The target surface in question is a mostly helical patch with adjoining loops, on an HMA domain-containing protein from Flavobacteriales. The binder is a 77-residue minibinder. Every structure and outcome here is computed from models of the two together, not measured.

Target sequence: MKSLKNIIGLILLTVFVTACKNETAPEVVTVEVETATEEVVTLDPNATYAKAEFTIEGMTCAMGCAKTIEKKMAKMEGVKSATVDFDKKLAMVEYDEAKVTPTSLEEVVKKTGDMYSVTDMHSVDAFGEN

Starting binder: GLSKKEAVAIIKKIIPIIFPIVVEKNRGNLDPKKIHEDMEIELFKIIKKLVDDEDDRYEVLRDANPDIMANIALLQQ

Predicted starting complex, target first:
């Protein structure tokens, strides 16, 4: 029984299927759309974003204090941007109102260090009034 | 890389060595705020060699800050 020729024919069929499916994705380009848009986005494009400014008291250092707080706020789900200015003692945060609240921002600051406190929490239309 | 606690201990010993050098660089204007900033910059260069995790590096500076402030207080005497 000489099945080598039949085996070659079967291999060609298998290679054809895999080779042709190198990019079945053209019509399933939607796969990228489905996966990219619906579950992985931490920032909801339909969300309402707010800007808050507030003062952080108790920071004694620019890199060890202000940068640490800034990085922790920026990692919160729904925070679009966070900046902490050590010299002005000023935090500037843009966030999704559905996921972040002024209270949750204050909690993150206080969890970073017991010496920190938040004052003058308020909404702004644009950063840099100060 | 070293742990945060190990790095803090080392940095605290280095601060009095680095401090006179930073003061000399600023002798035209001994502004405590500027000297503190320069201290953090110089110490962070060393911390990056000691600690691998970026978040821990900033926390080493936070934990060493009392020693920086103590040295700066001597300038105001």
């Amino acid at each position: 029984m000489k099945s080598l020729k039949n085996i070659i024919g079967l291999i060609l069929l298998t290679v054809f299927v895999t080779a042709c499916k190198n990019e079945t994705a053209p019509e399933v380009v939607t796969v990228e759309v489905e996966t990219a848009t619906e579950e992985v986005v931490t920032l909801d494009p339909n969300a309402t974003y707010a800007k808050a400014e507030f003062t952080i008291e108790g920071m004694t250092c620019a890199m060890g204090c202000a940068k640490t707080i800034e990085k922790k706020m920026a990692k919160m789900e729904g925070v679009k941007s966070a900046t902490v200015d050590f010299d002005k003692k000023l935090a500037m945060v843009e966030y999704d109102e559905a996921k972040v609240t002024p209270t949750s921002l204050e909690e993150v600051v206080k969890k970073t260090g017991d010496m920190y406190s938040v004052t003058d929490m308020h909404s702004v239309d644009a950063f840099g009034e100060n | 890389g070293l742990s945060k606690k190990e790095a803090v201990a080392i940095i605290k010993k280095i601060i009095p060595i680095i401090f006179p050098i930073v003061v000399e660089k600023n002798r035209g204007n001994l502004d405590p705020k500027k000297i503190h900033e320069d201290m953090e910059i110089e110490l962070f260069k060393i911390i990056k060699k000691l600690v691998d995790d970026e978040d821990d590096r900033y926390e080493v500076l936070r934990d060493a800050n009392p020693d920086i402030m103590a040295n700066i207080a001597l300038l105001q005497q």

Mutations always refer to the binder. Each candidate is compared with the parent sequence, the best design up to that point. At the outset this is the starting binder, which the modelling cannot place reliably on the target.

## Candidate 1

E40F/R62L/N65Q changes helices 2 and 3, where the original residues have no known contacts. How does it bind compared with the parent sequence?

It is predicted to bind more weakly. Adding two hydrophobic side chains yields no dependable pose, so contacts cannot explain the decline.

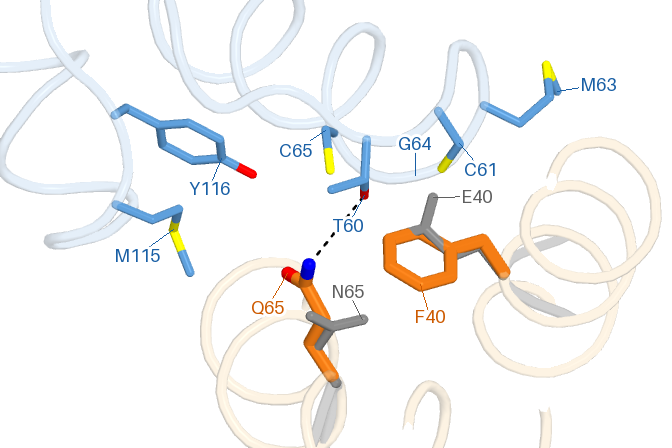
E40F and N65Q near target T60, C61 and M63, with the old binder overlaid on the new pose; old side chains are gray, new ones orange and target residues blue. Each close-up shows one of several predicted models, with close polar atoms joined by dashes; some don't hold up in repeat predictions, and the text doesn't count them.

## Candidate 2

D55N/E59R/L61Y replaces two acids and a leucine in helix 3, none with an established partner. Is this variant worse at binding?

Yes, it is predicted to be worse. The helix becomes more positive, but the binder's placement stays uncertain.

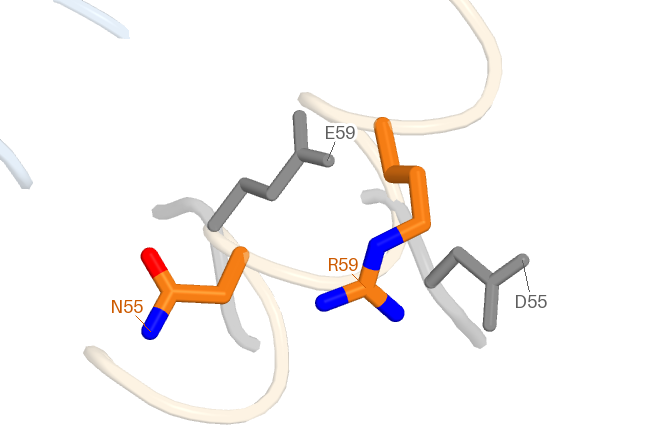
D55N and E59R, with the old binder overlaid on the new pose.

## Candidate 3

E40R/D55G/E59A removes three acids whose contacts are unknown. Where does it rank against the parent sequence?

Below it in predicted binding, again without a trustworthy pose. Glycine may destabilize helix 3, though its effect is not isolated.

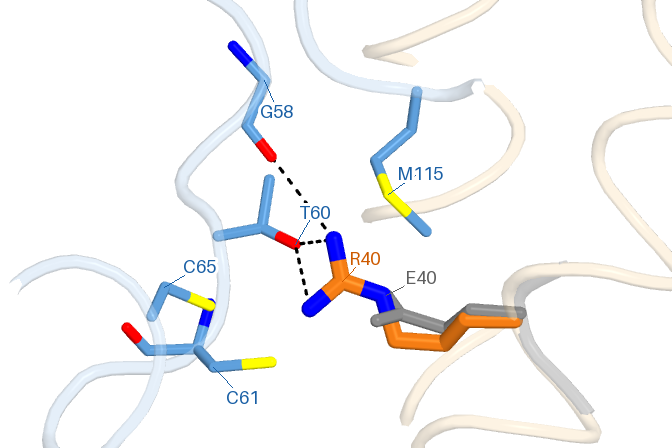
E40R near target T60, C61 and C65, with the old binder overlaid on the new pose.

## Candidate 4

F44S/Y58D/M69K makes three bulky residues in helices 2 and 3 polar; their partners are undetermined. Does this weaken the interaction?

Yes, in the prediction it does. No clear pose emerges, and the loss of hydrophobic surface is only a possible cause.

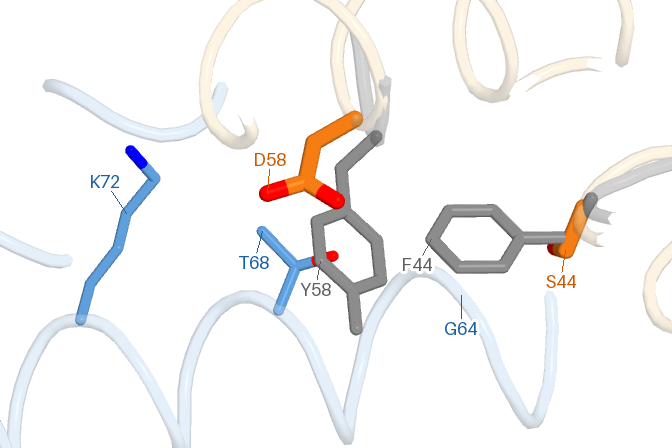
Y58D and F44S near target G64, T68 and K72, with the old binder overlaid on the new pose.

## Candidate 5

F44S/Y58D/M69F revisits those positions, now with an aromatic ring at 69. Does binding go down?

Yes, predicted binding drops, and the pose remains unresolved. Keeping position 69 hydrophobic evidently cannot rescue a design lacking F44 and Y58.

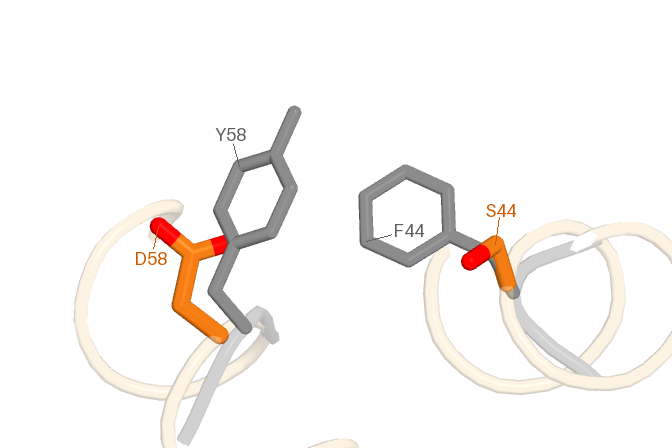
Y58D and F44S, with the old binder overlaid on the new pose.

## Candidate 6

E37K/D55E/Y58S reverses a charge in helix 2, and lengthens an acid and removes a ring in helix 3, all at sites with unknown contacts. Is this a better binder?

No, it is predicted to be poorer. There is no reliable complex to show why.

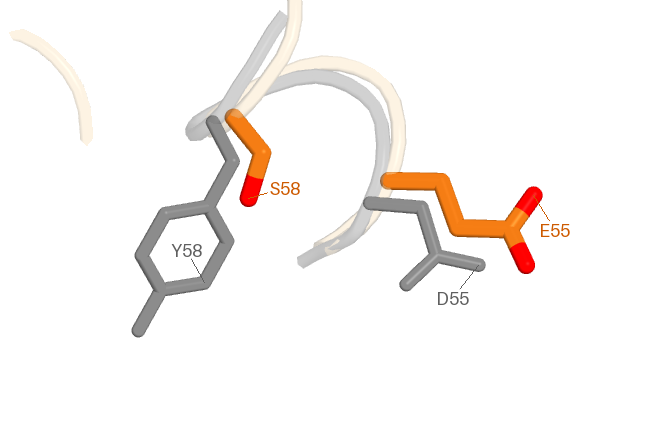
Y58S and D55E, with the old binder overlaid on the new pose.

## Candidate 7

F44H/Y58L/L61E replaces three large residues in helices 2 and 3, none with assigned contacts. How does its binding compare?

It is modelled as weaker, with placement still in doubt. Every candidate replacing Y58 has lost ground, but always alongside other mutations.

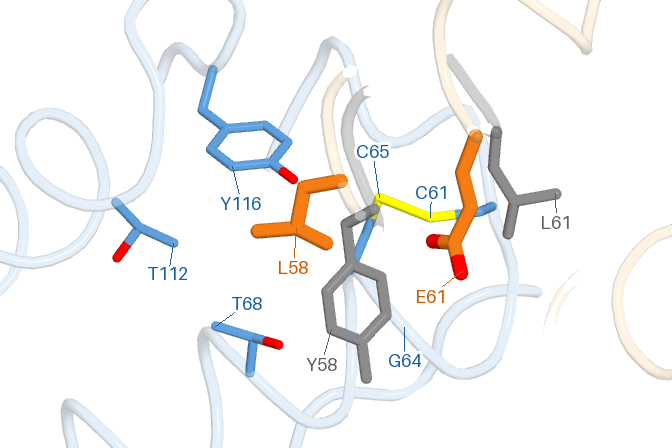
Y58L and L61E near target G64, T68 and Y116, with the old binder overlaid on the new pose.

## Candidate 8

E54W/D55Q/N65R removes two acids from helix 3 and adds an arginine, again where partners are unknown. Is it worse at binding?

Yes, according to the prediction. It finds no convincing pose, and the cause stays open. The starting binder remains the parent sequence.

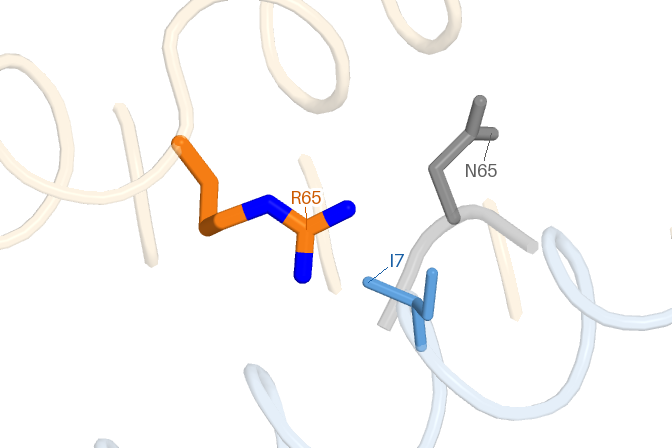
N65R near target I7, with the old binder overlaid on the new pose.

## Candidate 9

G1P/K13R/R62Q alters the N-terminus, helix 1 and helix 3, none with defined contacts. Where does it rank?

Far above the parent sequence in predicted binding, and all three mutations carry forward. The binder now has a well-defined pose. Its Q62 rests against target G64 and Y116, hydrogen bonding to Y116 and to the backbone of T112. P1 and R13 make no lasting contact.

R62Q is therefore the likeliest contributor, although it is not tested alone. A neutral amide can both donate and accept hydrogen bonds, and may fit where the longer, charged arginine does not.

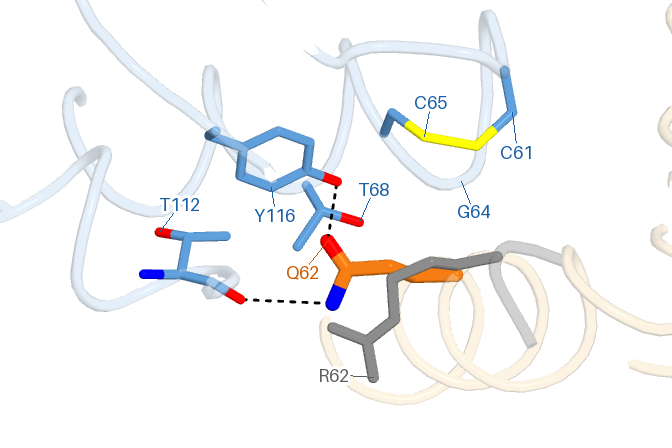
R62Q beside target G64, T112 and Y116.

## Candidate 10

K33P/E37M/E40D changes helix 2. Binder K33 forms a salt bridge with target D87, while E37 sits near that same acid. E40 touches target M63 and hydrogen bonds to the backbone of A62, M63 and G64. Do these mutations weaken the interaction?

Yes, the predicted weakening is large. P33 and M37 have no stable partners, and D40 touches M63 but loses the hydrogen bonds. Binder E54 and N65 also stop packing against target K71 and C61, respectively.

Glutamate probably caps the start of a target helix, where backbone NH groups welcome a negative charge. Aspartate, one carbon shorter, may not reach. Proline could also disturb helix 2.

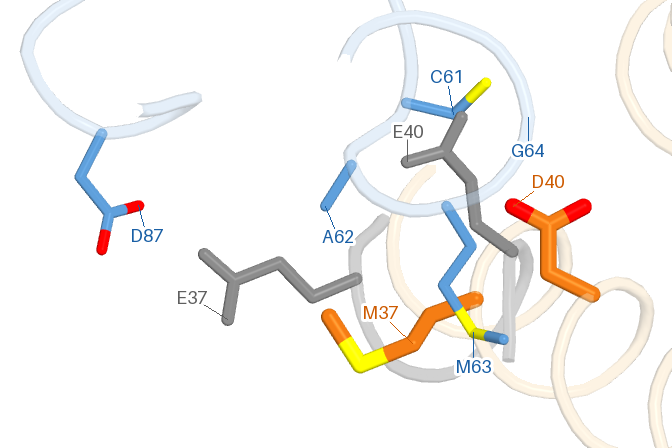
E40D and E37M with target A62, M63, G64 and D87.

## Candidate 11

E40R/E54F/Y58H replaces that backbone-binding glutamate and two helix 3 residues. Binder E54 forms a salt bridge with target K71. Y58 lies against target M63, K67 and K71, with its backbone hydrogen bonded to T68. Does binding go down?

Yes, it falls steeply in the prediction, and the pose becomes unreliable. Arginine cannot accept the backbone hydrogen bonds, phenylalanine cannot pair with a charge, and histidine offers less packing surface. Any of these could contribute.

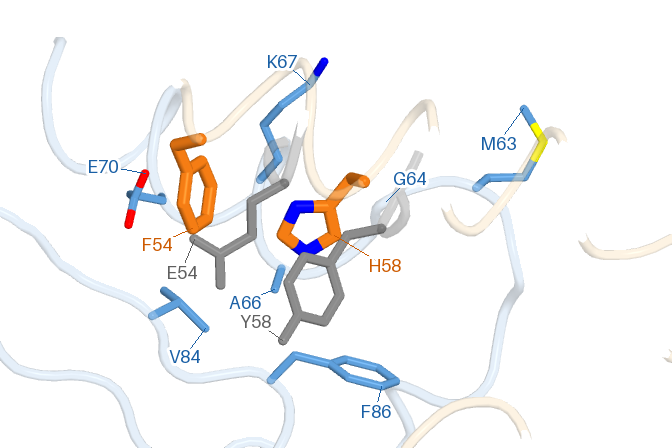
Y58H and E54F near target M63, K67 and E70.

## Candidate 12

E40Y/E54L/D55E changes binder E40 and E54 again, along with D55, which forms salt bridges with target K71 and K75. Is this a better binder?

No, it is predicted to be much poorer, with no secure placement. D55E keeps its charge, so suspicion falls more on the two lost carboxylates.

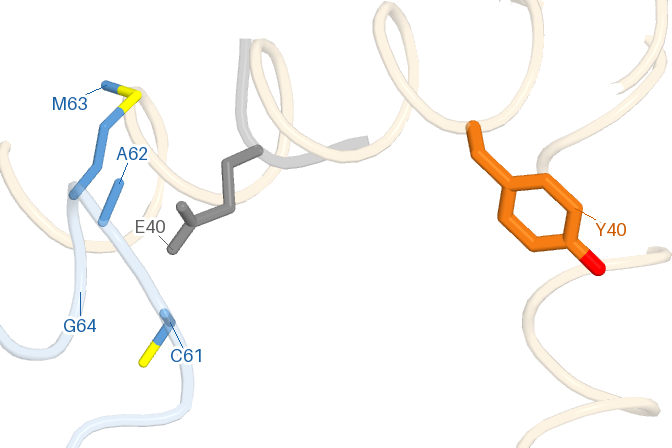
E40Y near target A62, M63 and G64, with the variant overlaid on the earlier pose.

## Candidate 13

K12R/Q62R/Q77N changes two residues without regular target contacts, plus Q62, the partner of target G64, T112 and Y116. How does it bind compared with the parent sequence?

Far more weakly, by prediction, and the defined pose disappears. The other two mutations are conservative, which strengthens the inference that arginine suits position 62 poorly.

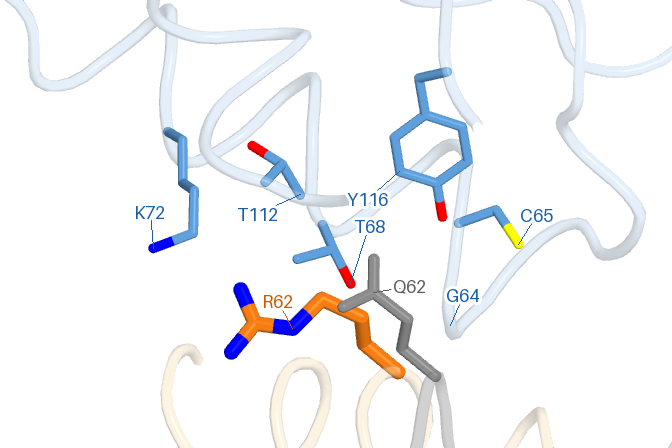
Q62R near target G64, T112 and Y116.

## Candidate 14

E37L/K49L/N71Q replaces the binder acid lying near target D87, plus residues in helices 2 and 3 with no persistent contacts. Is it worse at binding?

No, it is predicted to be better, and it becomes the parent sequence with all three mutations. L37 packs against target M63, while L49 and Q71 remain out of contact. Binder M69 gains a contact with target T60, and the K33 salt bridge to target D87 is lost.

Trading charge repulsion for hydrophobic packing plausibly helps, though E37L is not isolated. Methionine at 37 also removed the charge in candidate 10, but made no such contact and came with other potentially costly changes.

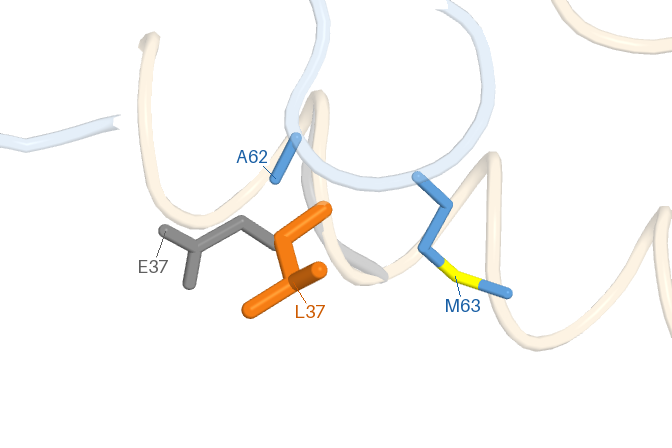
E37L beside target A62 and M63, with the old binder overlaid on the new pose.

## Candidate 15

E40S/E54R/L61A alters binder E40, which holds the target backbone and touches C61 and M63. It also replaces E54, paired with target K71, and L61, which covers target M63 and G64. Where does it rank?

Far below the parent sequence in predicted binding, without a credible pose. Serine is probably too short to cap the helix, arginine may repel K71, and alanine gives up packing. Their shares cannot be separated.

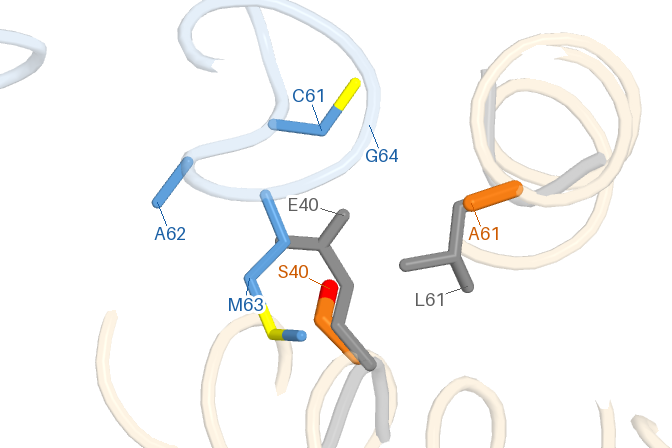
E40S and L61A near target A62, M63 and G64, with the variant overlaid on the earlier pose.

## Candidate 16

L37E/Q62R/D63E replaces binder L37, which touches target M63, and Q62, hydrogen bonded to target T112 and Y116. Binder D63 has no consistent partner. Does this weaken the interaction?

Yes, greatly in the model, which no longer places the binder reliably. Candidate 9 held its pose with E37, so the returning R62 is the stronger suspect.

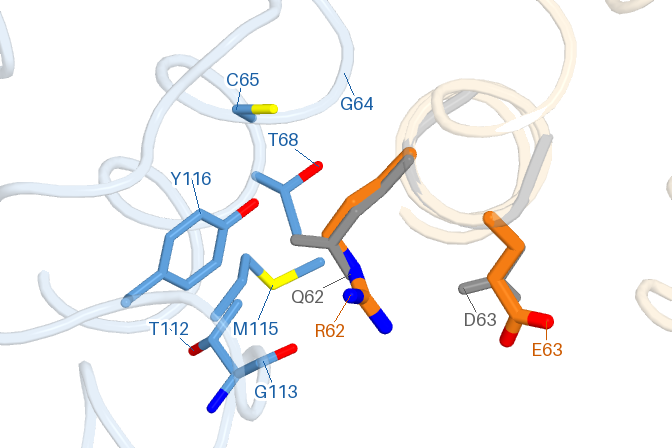
Q62R and D63E near target G64, T112 and Y116, with the variant overlaid on the earlier pose.

## Candidate 17

R13I/E54S/D55F changes a noncontacting helix 1 residue and the two acids paired with target lysines: E54 with K71, and D55 with K71 and K75. Does binding go down?

Yes, predicted binding drops sharply. I13 and S54 make no sustained contact, while F55 leans against both lysines. Packing on their hydrocarbon stems apparently cannot replace the salt bridges.

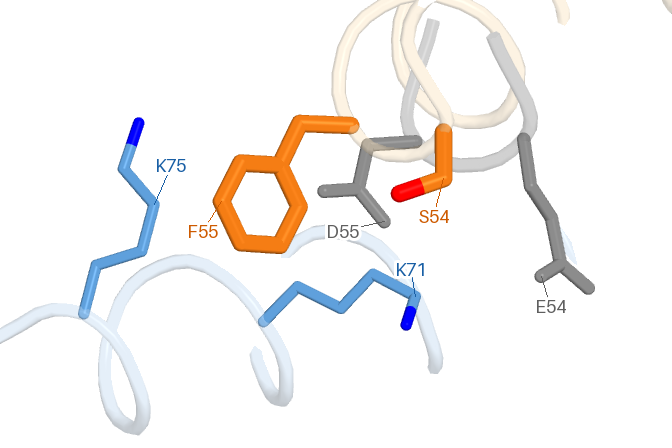
D55F and E54S beside target K71 and K75.

## What the target wants

The best design is candidate 14, carrying G1P/K13R/E37L/K49L/R62Q/N71Q. It is predicted to bind far better than the starting binder, through a confidently modelled interface.

Final binder: PLSKKEAVAIIKRIIPIIFPIVVEKNRGNLDPKKIHLDMEIELFKIIKLLVDDEDDRYEVLQDANPDIMAQIALLQQ

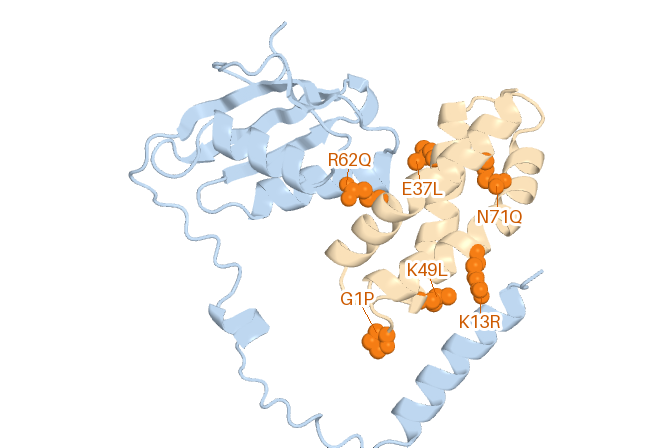
The whole final complex, with the target pale blue, the binder pale orange and side chains that differ from the start as orange spheres.

The predictions favor an interface built on binder helices 2 and 3, with two polar anchors. Glutamate at 40 meets the backbone of target A62, M63 and G64, and glutamine at 62 bonds to target T112 and Y116.

Target M63 is best surrounded by hydrophobic or aromatic side chains, here binder L37, F44, Y58 and L61. The target's lysines call for acids: binder E54 and D55 serve K71 and K75, and E59 pairs with K72. Binder H36, N65 and M69 complete the contact around target T60 and C61, though their individual value is untested.

The predictions argue against arginine at 62, any tested replacement of E40, stripping the acids at 54 and 55, shrinking the residues around target M63, and probably an acid at 37. Because mutations always come in groups, these preferences are inferences rather than single-residue proofs.